# Nanobody replacements against a DUF1292 domain-containing protein from Clostridiaceae

Target: MKDKIYSFRNENGDLLSYIVKEQLSVNSNDYIIMTPEKNKSKIEVYKYNYDEDNEALELVDDEKTIKMLKTISKVM

Starting nanobody, numbered sequentially along the chain: DVQLVESGGGLVQAGGSLGLSCAASGTDFLSIKMGWYRQAPGKQREMVATSNLFGKTNYADSAKGRFTISRDNAKNTVYLQMNSLKPEDTAVYYCNYKVYTEDGDLRDYWGQGTQVTVSS

Here is the predicted structure of the unmutated complex.
Amino acid sequence: MKDKIYSFRNENGDLLSYIVKEQLSVNSNDYIIMTPEKNKSKIEVYKYNYDEDNEALELVDDEKTIKMLKTISKVM
Amino acid sequence: DVQLVESGGGLVQAGGSLGLSCAASGTDFLSIKMGWYRQAPGKQREMVATSNLFGKTNYADSAKGRFTISRDNAKNTVYLQMNSLKPEDTAVYYCNYKVYTEDGDLRDYWGQGTQVTVSS
């Protein structure tokens, strides 16, 4: 099946569009591993937060979290 | 253009079960939230169940314990399993698909609806 696209607004109100590579749930945290549509050579990880119909995606840049996700991910 | 196709409606006896499905086609976008709404004759459309990107659910009080929503992101499809059906569940059931468009607007897409009739 074709890759799916996820669009969301960041905390600054900017609309971002990413190609979704993998969704992971680890230790009660939800993560999306995605490639920016504008830069397909990069893989980025976002933490997905959802409360009362409001989503908030946080870019993950913590080295420990990235290393942990690499041991589990099929695409990193 | 986004098209939503519902299926699974029909006539069923009280106490019975039906499974509904709704597939979104014409788009590669994943929905922020997909859901089921219903409208009985002479009543306003009401939410039945919703599911977010990761499958977190929200149910109307009338559906809790009897209905189960689920979602398959790879197929862009949402399901509603309805058990212990009552005549009061008789309605047209609509699926809903919520997504940001390239213009940055949050849009709702609706299916044409599928009739569910529960006889006593």

The structures, and every verdict on whether binding rises, falls or holds, come from computation rather than measurement.

## Trial 1: L30→V + I32→L + K33→W

In the binder's CDR1, L30 lies against target K4, Y6 and V20 and shares a backbone hydrogen bond with I5. Binder I32 touches target Y6, and binder K33 forms a salt bridge with target D53.

The predicted outcome is a large loss of binding, so the starting design remains the template. No reliable complex emerges to show which replacement is responsible.

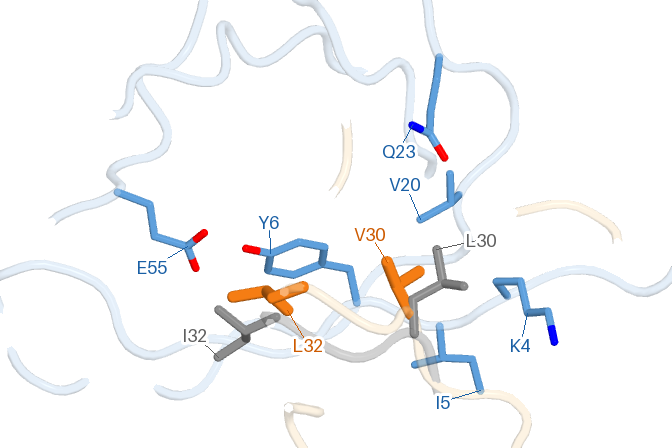
L30→V and I32→L near target K4, I5, Y6 and V20, with old side chains gray, new ones orange and target residues blue. These views use one predicted model apiece and draw its polar contacts as dashes; the text counts only contacts that most of the models share.

## Trial 2: L30→M + L53→H + Y100→F

L30 changes alongside two other binder residues. L53, in CDR2, contacts target Y6, Q23 and Y48, while Y100, in CDR3, spans target S7, F8, R9 and L15.

The model suggests these replacements leave affinity far lower. The binder's placement is uncertain, though a polar histidine may suit the target's tyrosine rings less well than leucine.

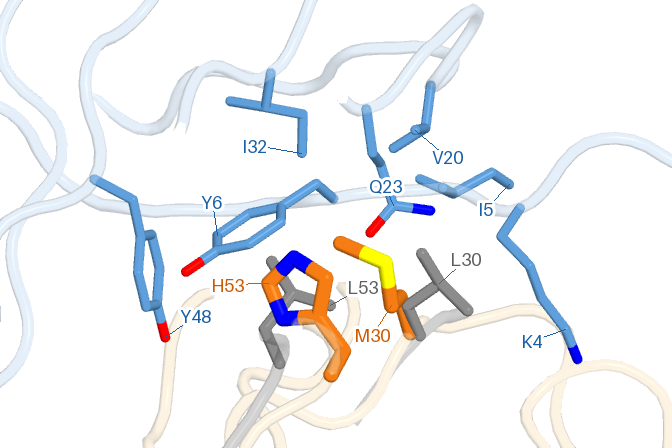
L30→M and L53→H near target K4, Y6, Q23 and Y48.

## Trial 3: D28→N + S31→R + Y100→F

In CDR1, binder D28 pairs backbone to backbone with target I5, and S31 grazes target Y6. Binder Y100 again gives up its hydroxyl.

The resulting binder is predicted to be much looser than the template. N28 adds a hydrogen bond to the backbone of target D3, but R31 sits near target K4, probably a repulsive pairing. F100 trades the tyrosine's contacts for target Y6.

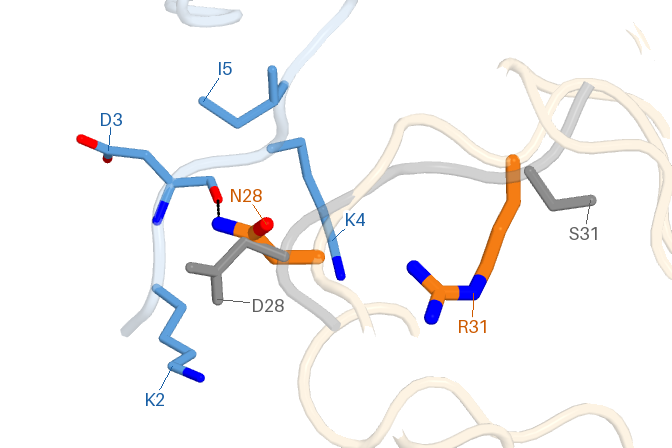
D28→N and S31→R near target K2, D3, K4 and I5.

## Trial 4: I32→L + K33→I + D103→E

Binder I32 touches target Y6, binder K33 pairs with target D53, and binder D103, in CDR3, only brushes target R9.

The computed outcome is a gain in binding, and this design becomes the template. L32 keeps target Y6 and also reaches E55. I33 merely skims target Y50, and E103 has no lasting partner. The wider reach of L32 may help, though nothing isolates it, and the salt bridge to target D53 appears dispensable.

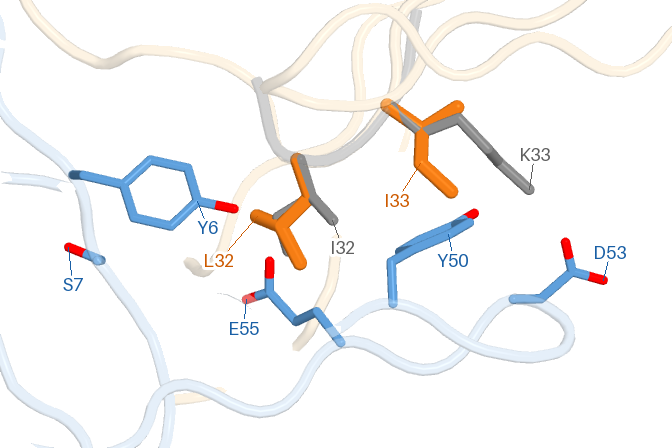
I32→L and K33→I near target Y6, Y50, D53 and E55.

## Trial 5: L53→P + K56→R + E102→S

Binder L53 rests on target Y6 and Y48 and hydrogen-bonds to Q23 through its backbone. Binder K56 (CDR2) and E102 (CDR3) make glancing contact with target Y50 and L15, respectively.

The model puts affinity far below the template's and settles on no arrangement. Proline is a plausible cause, since it constrains the loop and has no backbone NH.

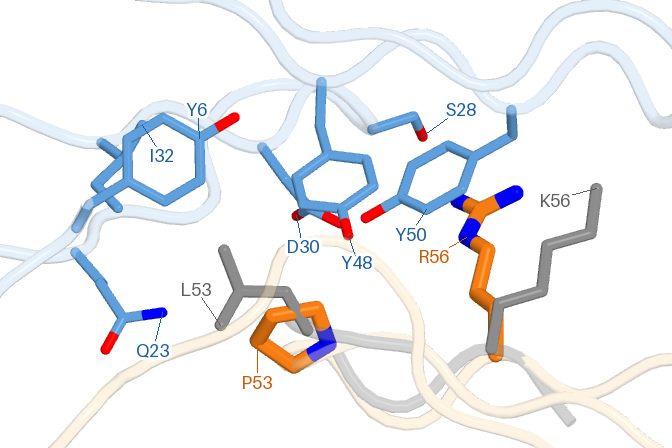
L53→P and K56→R near target Y6, Q23, Y48 and Y50.

## Trial 6: D28→N + L32→I + E103→D

In this template, binder D28 forms a salt bridge with target K2 besides contacting I5. Binder L32 touches target Y6 and E55, while E103 is free.

This binder is expected to be looser than the template. I32 and D103 behave like the residues they replace. N28 bonds to the backbone of target D3 but loses K2, so the missing charge is the likeliest explanation.

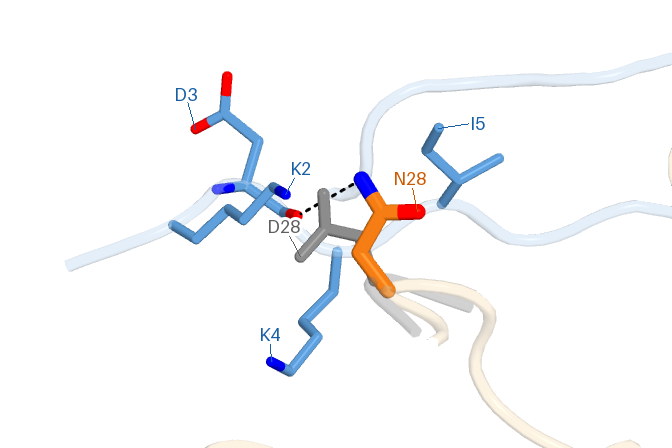
D28→N near target K2, D3, K4 and I5.

## Trial 7: D28→S + Y100→K + G104→Y

Binder D28 pairs with target K2, and binder Y100 covers target S7, F8, R9 and L15. In CDR3, the backbone of G104 hydrogen-bonds to target R9.

The outcome is a steep predicted loss of binding, with no trustworthy complex. Removing the acid beside target K2 and putting lysine near target R9 could both be unfavorable.

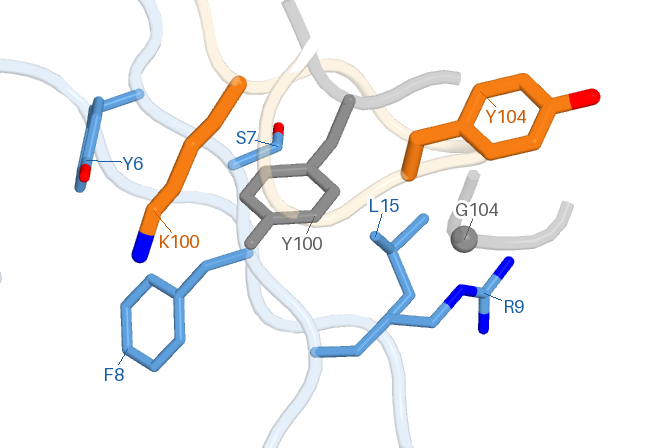
Y100→K and G104→Y near target S7, F8, R9 and L15.

## Trial 8: F29→L + L32→F + G104→Q

Binder F29, in CDR1, lies over target I5 and S7. Binder L32 meets target Y6 and E55, and binder G104 bonds to target R9.

The model suggests affinity ends up much lower, and it cannot place the binder convincingly. CDR3 may need glycine's backbone freedom, but no contacts are available to support that.

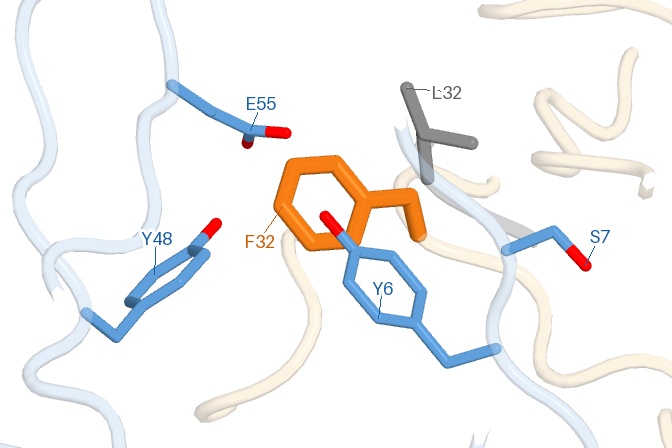
L32→F near target Y6, S7, Y48 and E55.

## Trial 9: F29→Q + L32→R + K56→R

Binder F29 contacts target I5 and S7, binder L32 contacts target Y6 and E55, and binder K56 hardly reaches target Y50.

The result is predicted to bind more tightly and becomes the template. R56 makes a salt bridge with target D30, R32 lies against target E55, and Q29 retains target I5. Several contacts disappear, including binder L30 with target Y6 and binder Y100 with target F8. Better charge matching to the target's acids plausibly outweighs this, although the credit cannot be divided.

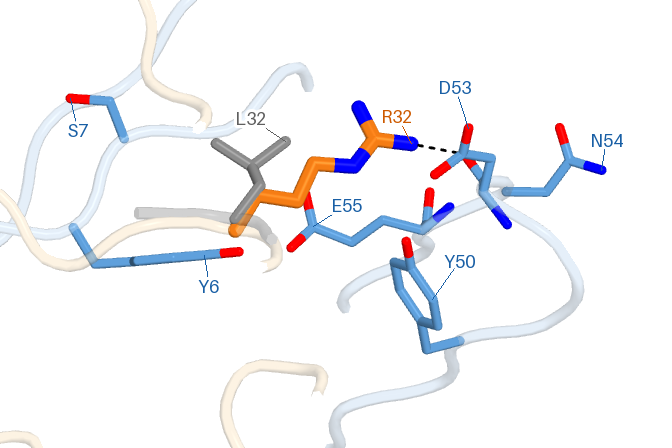
L32→R near target Y6, D53 and E55.

## Trial 10: R32→H + L53→I + F54→H

Binder R32 meets target E55, and binder L53 meets target Y6, Q23 and Y48. Next to it in CDR2, F54 nestles among target Q23, D30, Y31, I32 and Y48.

The computed outcome is a large loss of binding. I53 preserves the leucine's contacts, and H32 keeps target E55 while hydrogen-bonding to Y6. H54, however, retains only target D30 and Y48, and binder R56 loses its salt bridge. The smaller, more polar ring probably fills this site poorly.

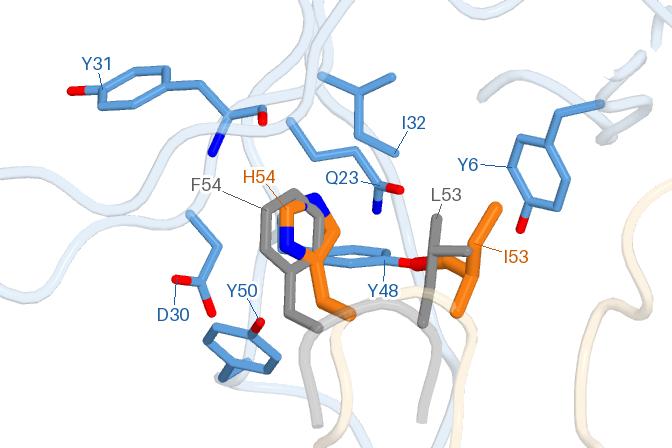
F54→H and L53→I near target Q23, D30, Y31, I32 and Y48.

## Trial 11: Q29→M + F54→H + R56→N

Binder Q29 touches target I5, while binder F54 and R56 both engage target D30, the latter through a salt bridge.

The model leaves affinity far lower, with the binding geometry unresolved. Losing both the phenyl ring and the neighboring positive charge may undermine CDR2's hold.

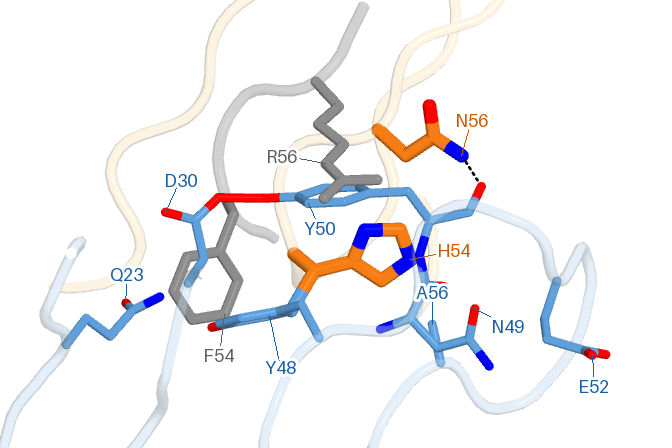
F54→H and R56→N near target Q23, D30, Y48 and Y50.

## Trial 12: L53→K + F54→L + G104→D

Binder L53 and F54 share target Q23 and Y48, and binder G104 bonds to target R9.

This variant is expected to bind far more loosely than the template. Without a dependable complex the cause is open, but lysine would bring charge onto a largely hydrophobic patch.

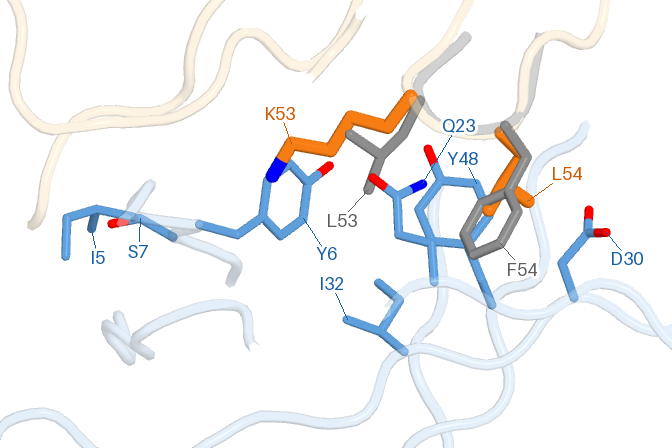
F54→L and L53→K, laid onto the earlier design's pose, near target Y6, Q23, I32 and Y48.

## Trial 13: L53→M + F54→M + G104→P

The same binder positions change: the CDR2 pair against target Y48 and its neighbors, and the glycine at target R9.

The predicted outcome is a loss of binding, though milder than in trial 12. M53 keeps the leucine's contacts and adds target I32, while M54 loses only target Y31. P104 no longer bonds to target R9. Methionine's greasy chain probably preserves much of the CDR2 fit, so part of the cost may lie in CDR3.

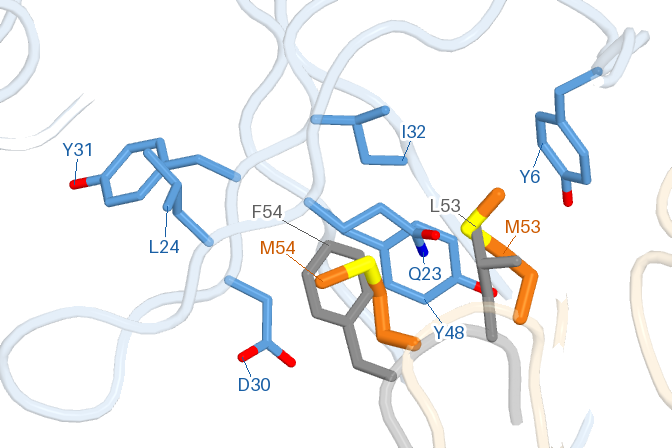
F54→M and L53→M near target Y6, Q23, Y31, I32 and Y48.

## Trial 14: Q29→F + R32→P + E103→D

Binder Q29 touches target I5, binder R32 touches target E55, and binder E103 has no stable partner.

The model suggests affinity falls below the template's. F29 regains target S7, D103 stays free, and P32 contacts target Y6 instead of E55. The loss may reflect the missing positive charge or proline's constraint on CDR1.

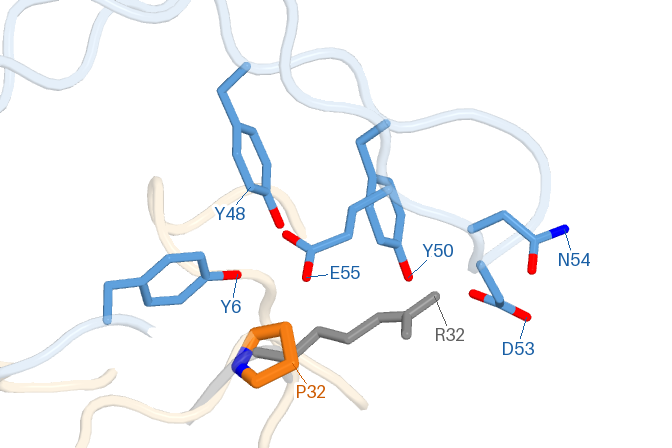
R32→P near target Y6, D53 and E55.

## Trial 15: D28→Q + R32→K + Y100→D

Binder D28 pairs with target K2, binder R32 adjoins target E55, and binder Y100 lies across target S7, R9 and L15.

The resulting binder is predicted to be looser. K32 makes a salt bridge with target E55, touches Y6 and bonds to the S7 backbone. But Q28 loses target K2, binder R56 loses target D30, and D100 abandons the tyrosine's contacts to sit near the like-charged target E55. These costs probably mask any benefit from lysine.

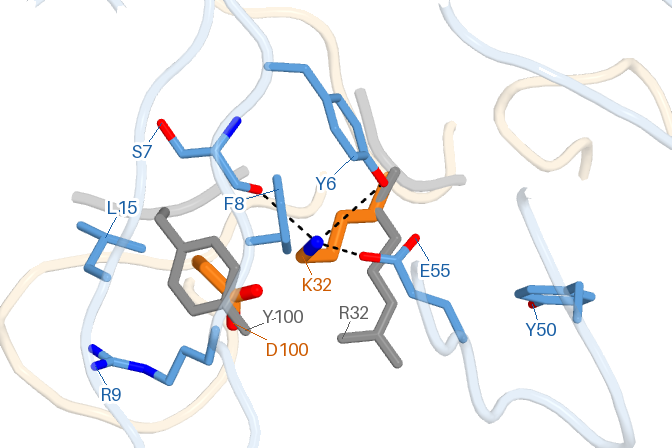
R32→K and Y100→D near target Y6, S7, R9 and E55.

## Trial 16: L30→T + N52→L + Y100→V

Binder L30 contacts target K4 and the I5 backbone. Binder N52, in CDR2, rests against target Y50, and binder Y100 covers target S7, R9 and L15.

The computed outcome is a large loss of binding. L52 keeps target Y50, and T30 exchanges the target K4 contact for another hydrogen bond to the I5 backbone. V100 scarcely reaches target S7, and binder L53 and G104 lose their backbone bonds. The shorter side chains likely leave the interface underfilled.

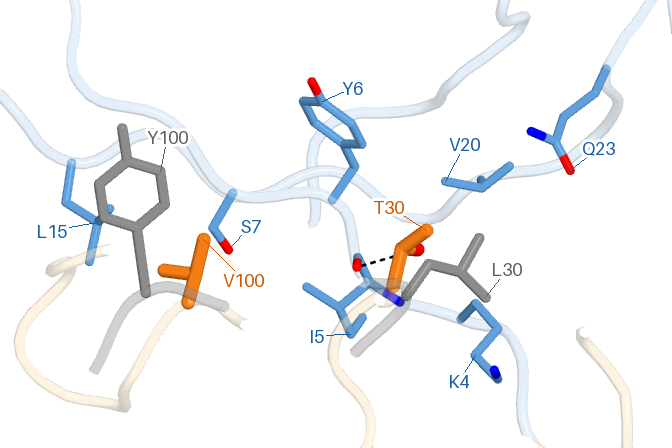
L30→T and Y100→V near target K4, I5, S7 and L15.

## The final design and what the target wants

The best design is the template from trial 9, which carries F29→Q + I32→R + K33→I + K56→R + D103→E relative to the start. Its predicted binding is far better, and its interface is modelled with confidence.

Final nanobody: DVQLVESGGGLVQAGGSLGLSCAASGTDQLSRIMGWYRQAPGKQREMVATSNLFGRTNYADSAKGRFTISRDNAKNTVYLQMNSLKPEDTAVYYCNYKVYTEEGDLRDYWGQGTQVTVSS

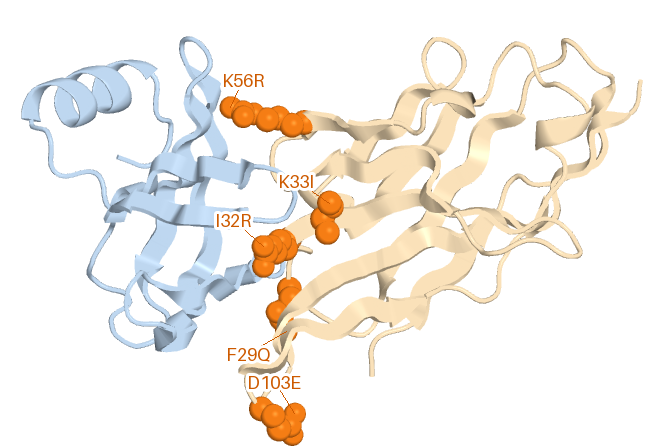
The whole final complex, with the target pale blue, the binder pale orange and side chains that differ from the start as orange spheres.

Because replacements always come in groups, each preference is an inference. The predictions favor a CDR1 that pairs with the backbone of target I5 through binder D28 and L30, with the acid facing target K2 and the leucine against K4. Binder position 29 need not be aromatic, and position 33 need not be charged.

In CDR2, they favor hydrophobic L53 and F54 against the patch around target Y6, Q23, I32 and Y48. Binder N52 at target Y50 and framework N73, hydrogen-bonded to target Q23, flank this pair. In CDR3, they favor Y100 across target S7, R9 and L15, with G104 for the backbone bond to R9. Binder arginines at 32 and 56 suit target E55 and D30.

The predictions argue against polar or charged residues at binder positions 53 and 54, neutralizing D28, replacing L30, Y100 or G104, adding proline to these loops, and placing like charges beside target K4 or E55.